Fitting a nanobody to a phage tail assembly protein

This site on a phage tail assembly protein from Gammaproteobacteria posed a problem of mixed chemistry. Its mostly helical surface placed methionines and aromatic rings among glutamines, glutamates and arginines, so a binder had to cover greasy patches without stranding polar groups. All structures and binding effects described here were computed, not measured.

Target sequence: MMTTEITLDHPIEHNGEMINTLHMRRPKVKDMMRVQQLNAAKTAEQREAKMFINLCEITPEFLEEMDMADYFKLQQAYSGFLPSRSQLQEN

Starting nanobody: EVQLVESGGGLVQAGGSLRLSCAASGFTFSTSTFYWYRQAPGKEREWVAAINSSGITGYADSVKGRFTISRDNSKNTVYLQMNSLKPEDTAVYYCNVLIRDEFLGYENYWGQGTQVTVSS

Folding the sequences together gives this model.
């Protein structure tokens, strides 16, 4: 399973259920192409949000209700699917 | 080349304060999102705080209200003000930057870390 689990520090009530965990699947080339095609006039932030909506299989309304602390977790989860170029990483 | 250099760590008594700095170079600072992480011995690295290019911040619950992340674009430096320190805050603190390009390519860079030790 090519997914990353994100535990929300600030759960969201959605359709009568408290959601405290999201699952982000690994992006494929088609995901990138689809976001770029649909969002040609949008900002990088807007394209990012659409990507997360697709990869986590959530709605725009759900994403809009997320605490920013949890949104920063989505950004790091997504970056984890991509190569890192850190200066030095230990541990 | 991208460089992140942390400083300001040290030994402090519980209840004390420290200010960490992360000096950045080799990329456009003003459009980047910065993170602080920490890792205690025998534990996984954990997220502490983040600040995006618009100055919007987020904090882990364990530090909320005690730690403040900030940025100074004129000095290409990110700060972590740590107040009311507890022994459980003892860790190596890492600065991390997420650089996003227009094609949703992300580059993730880490500094070498700075040790923070809080004595009881």
């Amino acid at each position: 399973m090519m997914t990353t689990e994100i535990t929300l520090d600030h759960p969201i009530e959605h359709n009568g259920e408290m959601i405290n965990t999201l699952h982000m699947r690994r992006p494929k080339v088609k995901d990138m192409m689809r976001v770029q095609q649909l969002n040609a006039a949008k900002t990088a932030e807007q394209r990012e949000a659409k990507m997360f909506i697709n990869l986590c299989e959530i709605t725009p309304e759900f994403l809009e209700e997320m605490d920013m602390a949890d949104y920063f977790k989505l950004q790091q989860a997504y970056s984890g699917f991509l190569p890192s170029r850190s200066q030095l990483q230990e541990n | 080349e991208v460089q992140l250099v942390e400083s300001g760590g040290g030994l402090v008594q519980a209840g004390g304060s420290l200010r960490l700095s992360c000096a950045a170079s080799g990329f456009t600072f003003s459009t980047s999102t910065f993170y602080w992480y920490r890792q205690a011995p025998g534990k996984e690295r954990e997220w502490v705080a983040a600040i995006n290019s618009s100055g919007i911040t987020g904090y882990a619950d364990s530090v909320k209200g005690r730690f403040t992340i900030s940025r100074d674009n004129s000095k290409n430096t990110v700060y972590l003000q740590m107040n009311s320190l507890k022994p459980e805050d003892t860790a190596v603190y890492y600065c991390n930057v997420l650089i996003r390009d227009e094609f949703l390519g992300y580059e993730n860079y880490w500094g070498q870390g700075t040790q923070v030790t809080v004595s009881s």

Residues are numbered sequentially along each chain, not by an antibody scheme. Every replacement was made in the nanobody, and each candidate was built on and compared with the current lead, initially the starting design.

1. G to F at position 105 changed a CDR3 residue that only grazed target L82. The replacement was predicted to stabilize the complex and was carried forward. The new ring packed against target M32, while binder Y106 lost its packing on L82. Covering a hydrophobic methionine probably outweighed that loss.

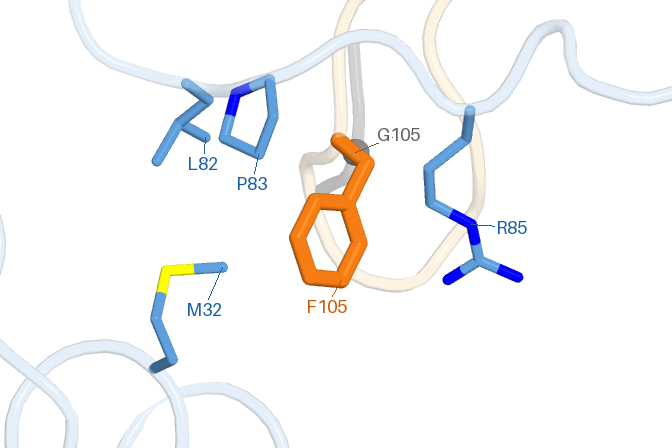
G to F at position 105 with target M32, L82 and R85, showing the old residue in gray, the new in orange and the target in blue. In every panel, a dashed line is a polar contact in that particular model; some don't hold up in repeat predictions, and the text doesn't count them.

2. L to F at position 98 came with Y to R at position 109, both in CDR3. The leucine had rested on target Q75 and Q76, and the tyrosine had brushed Q89. This candidate was predicted to bind far worse and was dropped. No reliable model of the complex emerged, leaving the cause unresolved.

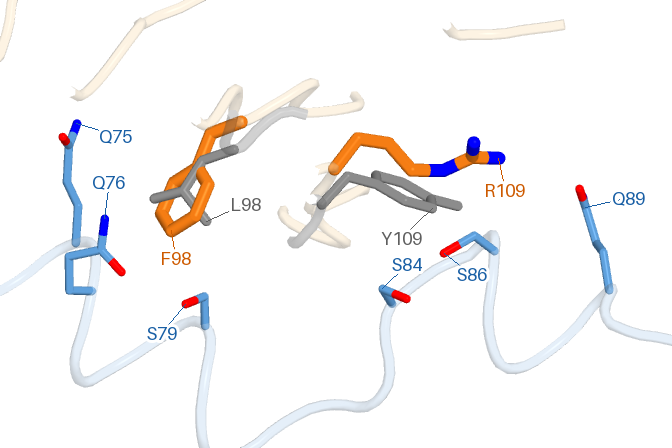
L to F at position 98 and Y to R at position 109, with target Q75, Q76 and Q89.

3. L to P at position 104 altered a CDR3 residue nestled among target V35, R47, E48, M51 and Y78. Predicted binding was about the same, and leucine stayed. Proline kept the backbone hydrogen bond to Y78 and packed on target M32, V35 and Q36. Binder D101 and F103 gained backbone hydrogen bonds to R47, perhaps offsetting bonds lost at target F72 and Q76.

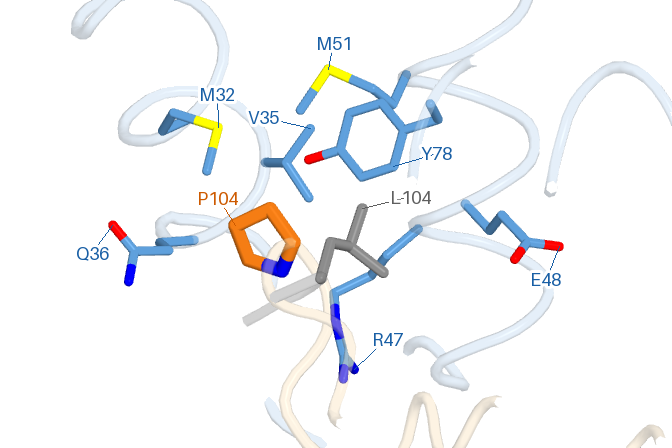
L to P at position 104, with target M32, V35, M51 and Y78.

4. G to P at position 26 accompanied T to G at position 33, both in CDR1. The glycine had no lasting target contact, whereas the threonine lay against target F72. The pair was predicted to destabilize the complex greatly and was discarded. The nanobody could not be placed reliably, so lost packing and altered loop shape both remained possible causes.

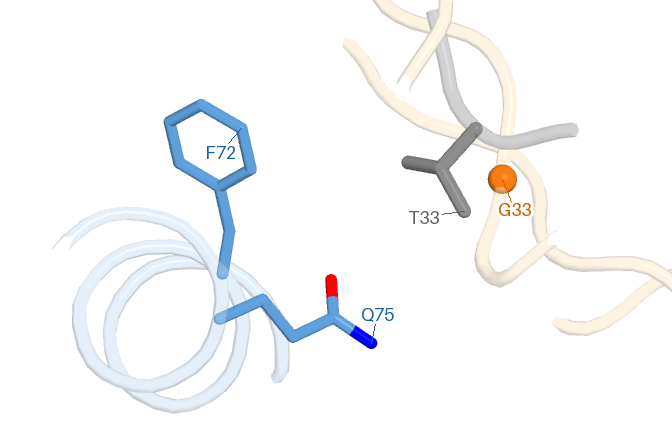
T to G at position 33, with target F72 and Q75.

5. R to Y at position 100 joined E to Q at position 107 in CDR3. The arginine had formed salt bridges with target E45 and E48, while the glutamate had packed on S84 and R85 and hydrogen-bonded to the R85 backbone. Predicted to bind worse, the candidate was set aside. Y100 touched target A44 and hydrogen-bonded to Q75, but Q107 scarcely reached R85. Losing an acid beside that arginine may have hurt, although neither replacement was tested alone.

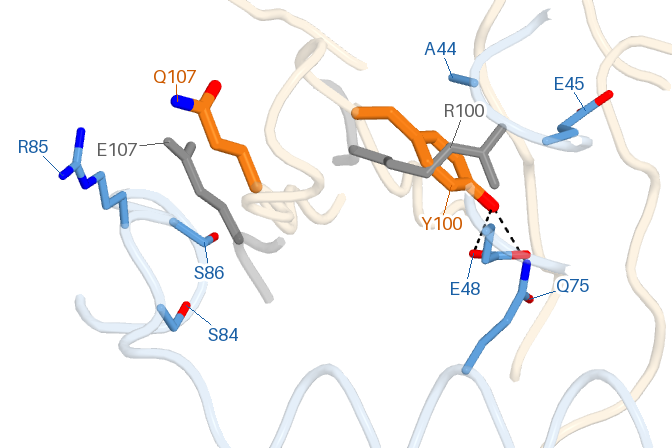
R to Y at position 100 and E to Q at position 107, with target E45, E48 and R85.

6. T to H at position 33 was paired with L to F at position 104. The old residues had touched target F72 and the patch around M51 and Y78, respectively. The candidate was predicted to bind much worse, so the current lead stood. Either ring might have crowded its site, but there was no dependable structure to check.

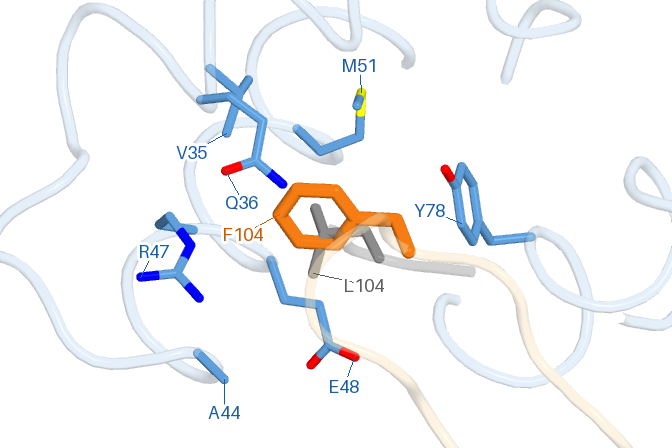
L to F at position 104, with target V35, M51 and Y78.

7. Y to R at position 35, in CDR1, came with F to W at position 105. The tyrosine had packed on target F72 and Q76 and hydrogen-bonded to Q75 and the F72 backbone, while the phenylalanine had covered M32. These replacements were predicted to destabilize the complex severely and were not kept. The binding geometry was uncertain, though burying a charge or fitting a larger ring could have been costly.

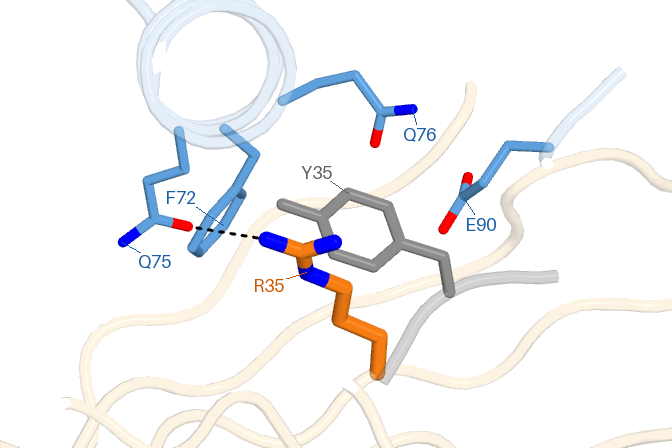
Y to R at position 35, with target F72, Q75 and Q76.

8. N to R at position 52, in CDR2, accompanied L to I at position 104. The asparagine had leaned on target F72, and the leucine on the patch around M51. This candidate was predicted to bind far worse and was dropped. Without a trustworthy model, contacts could not explain the loss.

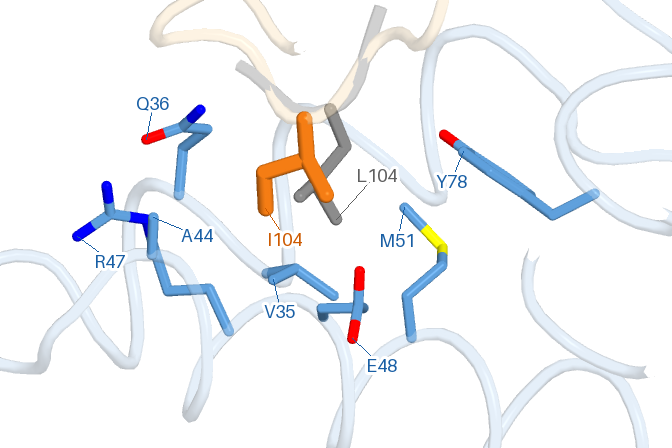
L to I at position 104, with target V35, M51 and Y78.

9. E to W at position 107 exchanged the acid lying against target S84 and R85. The result was predicted to bind worse, and glutamate stayed. Tryptophan still packed on R85 but lost the S84 contact and the hydrogen bond to the R85 backbone. As with glutamine, this suggested that an acid suited this spot better.

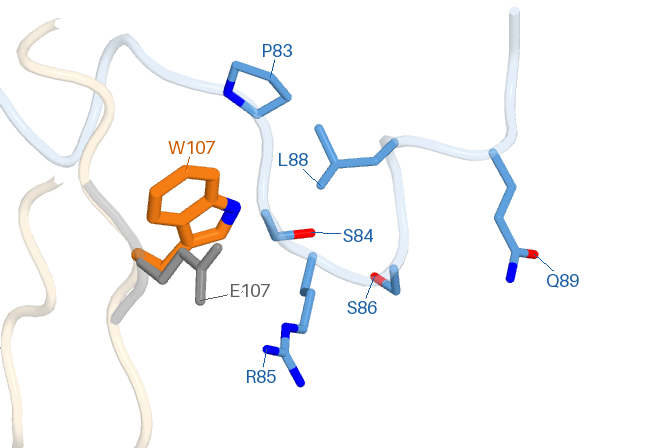
E to W at position 107, with target S84, R85 and S86.

10. A to F at position 50 enlarged a CDR2 residue that sat against target F72. It was predicted to destabilize the complex greatly, so alanine remained. No convincing arrangement emerged, plausibly because a space that fitted a methyl group could not hold a ring.

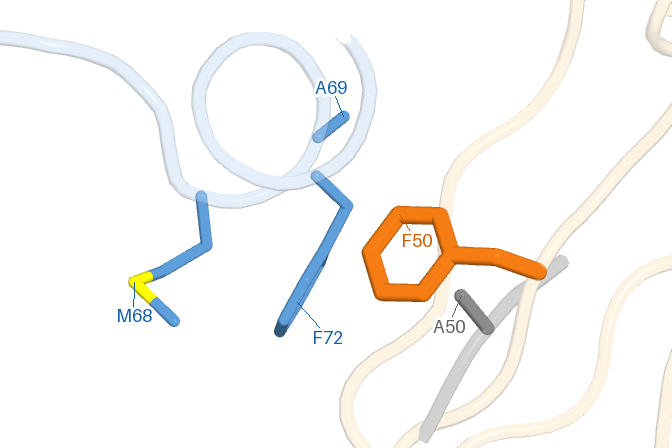
A to F at position 50, with target M68, A69 and F72.

11. G to A at position 58 added a methyl group where CDR2 skimmed target A69 and F72. This candidate was predicted to bind better and became the current lead. Alanine packed on both residues, probably filling a small hydrophobic gap.

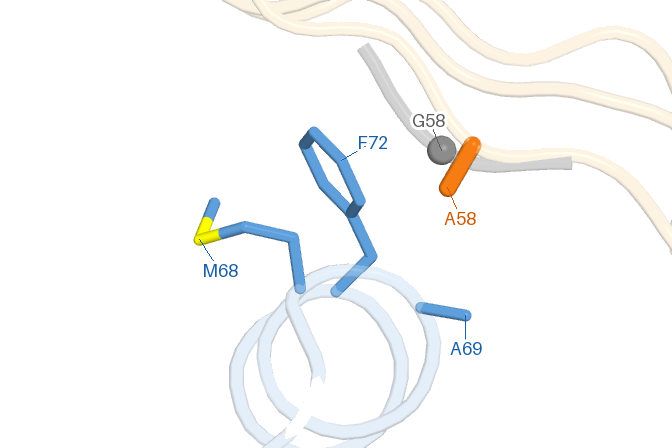
G to A at position 58, with target M68, A69 and F72.

12. E to L at position 102 changed a CDR3 residue in light contact with target Q36 and R47. Predicted binding hardly moved, and the replacement was not adopted. Leucine packed on target A44 and R47, but binder F105 lost packing on target L82, possibly cancelling the gain.

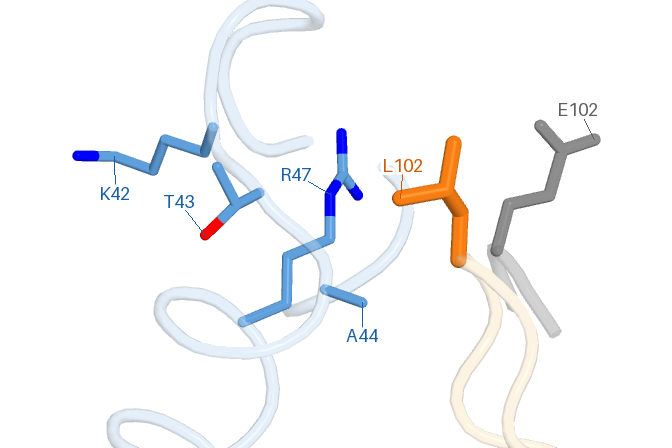
E to L at position 102, with target A44 and R47.

13. G to S at position 55, in CDR2, came with Y to E at position 109. The glycine had no persistent partner, and the tyrosine had only brushed target R85 and S86. Together they were predicted to stabilize the complex, and both were kept. Neither new residue touched the target steadily, so contacts did not explain the gain.

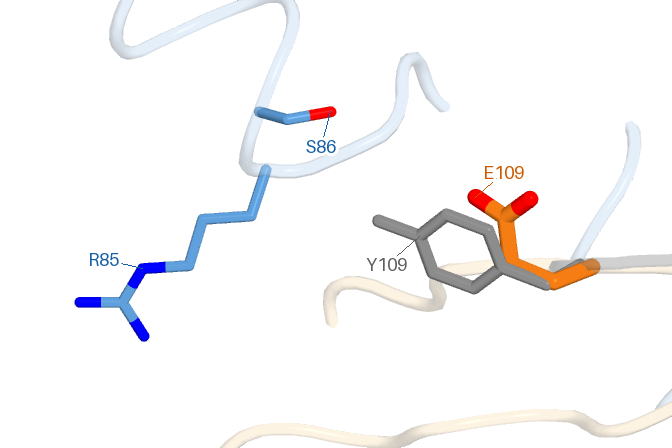
Y to E at position 109, with target R85 and S86.

14. I to T at position 51, in CDR2, joined Y to F at position 106, in CDR3. The isoleucine had grazed target F72, while the tyrosine had hydrogen-bonded to E48 and packed on Y78 and S79. Predicted stability was essentially unchanged, and the current lead stood. T51 remained peripheral, and F106 added packing on target E48 and Q75, perhaps compensating for the missing hydroxyl.

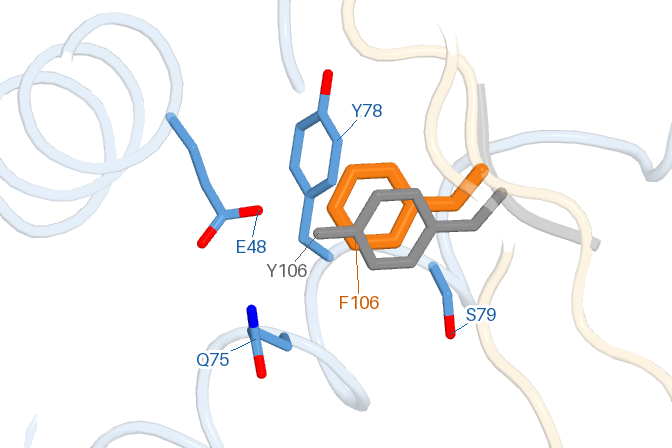
Y to F at position 106, with target E48, Q75, Y78 and S79.

15. N to D at position 96 accompanied F to L at position 105, both in CDR3. The asparagine had hydrogen-bonded to target Q76, and the ring had rested on M32. The candidate was predicted to bind far worse and was discarded. D96 kept the bond, but L105 scarcely reached target M32 or L82. Poorer hydrophobic coverage or the cost of burying an acid could have contributed.

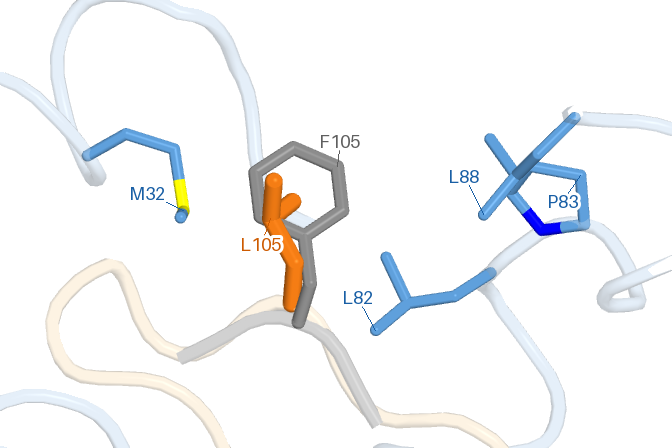
F to L at position 105, with target M32 and L82.

16. Y to F at position 35 came with R to H at position 100. The tyrosine had packed on target F72 and Q76 and hydrogen-bonded to the F72 backbone, and the arginine had formed salt bridges with E45 and E48. The pair was predicted to stabilize the complex and was retained. F35 kept the packing, binder Y37 gained a hydrogen bond to Q76, and H100 only grazed target E48 and Q75. The lost polar bonds may have barely repaid the cost of shedding water, but neither replacement could be credited alone.

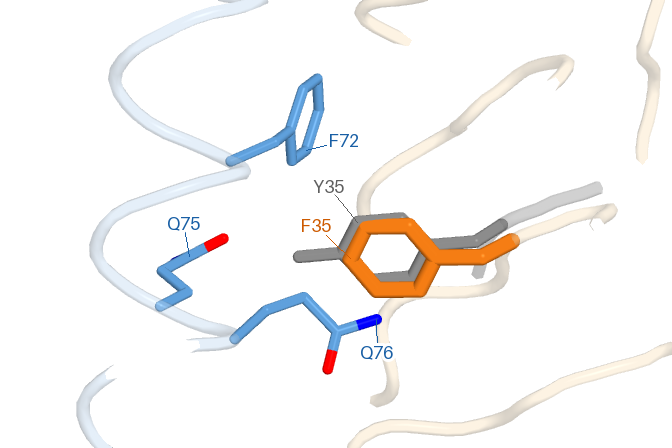
Y to F at position 35, with target F72, Q75 and Q76.

Candidate 16 was the best overall and was predicted to bind far better than the starting design. It carried F35, S55, A58, H100, F105 and E109, and its interface was modelled with confidence.

Final nanobody: EVQLVESGGGLVQAGGSLRLSCAASGFTFSTSTFFWYRQAPGKEREWVAAINSSSITAYADSVKGRFTISRDNSKNTVYLQMNSLKPEDTAVYYCNVLIHDEFLFYENEWGQGTQVTVSS

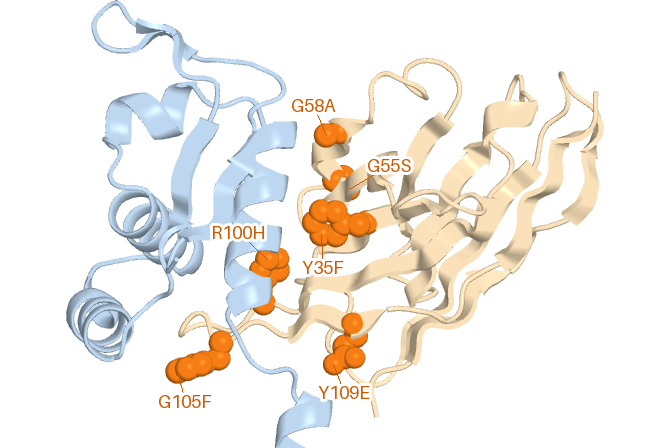
The whole final complex, with the target in pale blue, the binder in pale orange and side chains that differ from the start as orange spheres.

The predictions favored a close fit around target F72, supplied by binder T33 and N52, a ring at position 35 and small alanines at positions 50 and 58. They also favored hydrophobic CDR3 residues, with phenylalanine at position 105 covering target M32 and leucine at position 104 against M51 and Y78, although proline was tolerated there. Either tyrosine or phenylalanine served at position 106.

On the polar side, the favored design offered neutral hydrogen-bonding groups to target Q76 through binder Y37, N96 and N108, and an acid at position 107 for target R85. Salt bridges from position 100 appeared dispensable. The predictions argued most clearly against bulk at position 50 and against giving up E107. Changes at positions 33, 52, 96 and 98, like arginine at position 35, called for caution, but were seen only in paired replacements.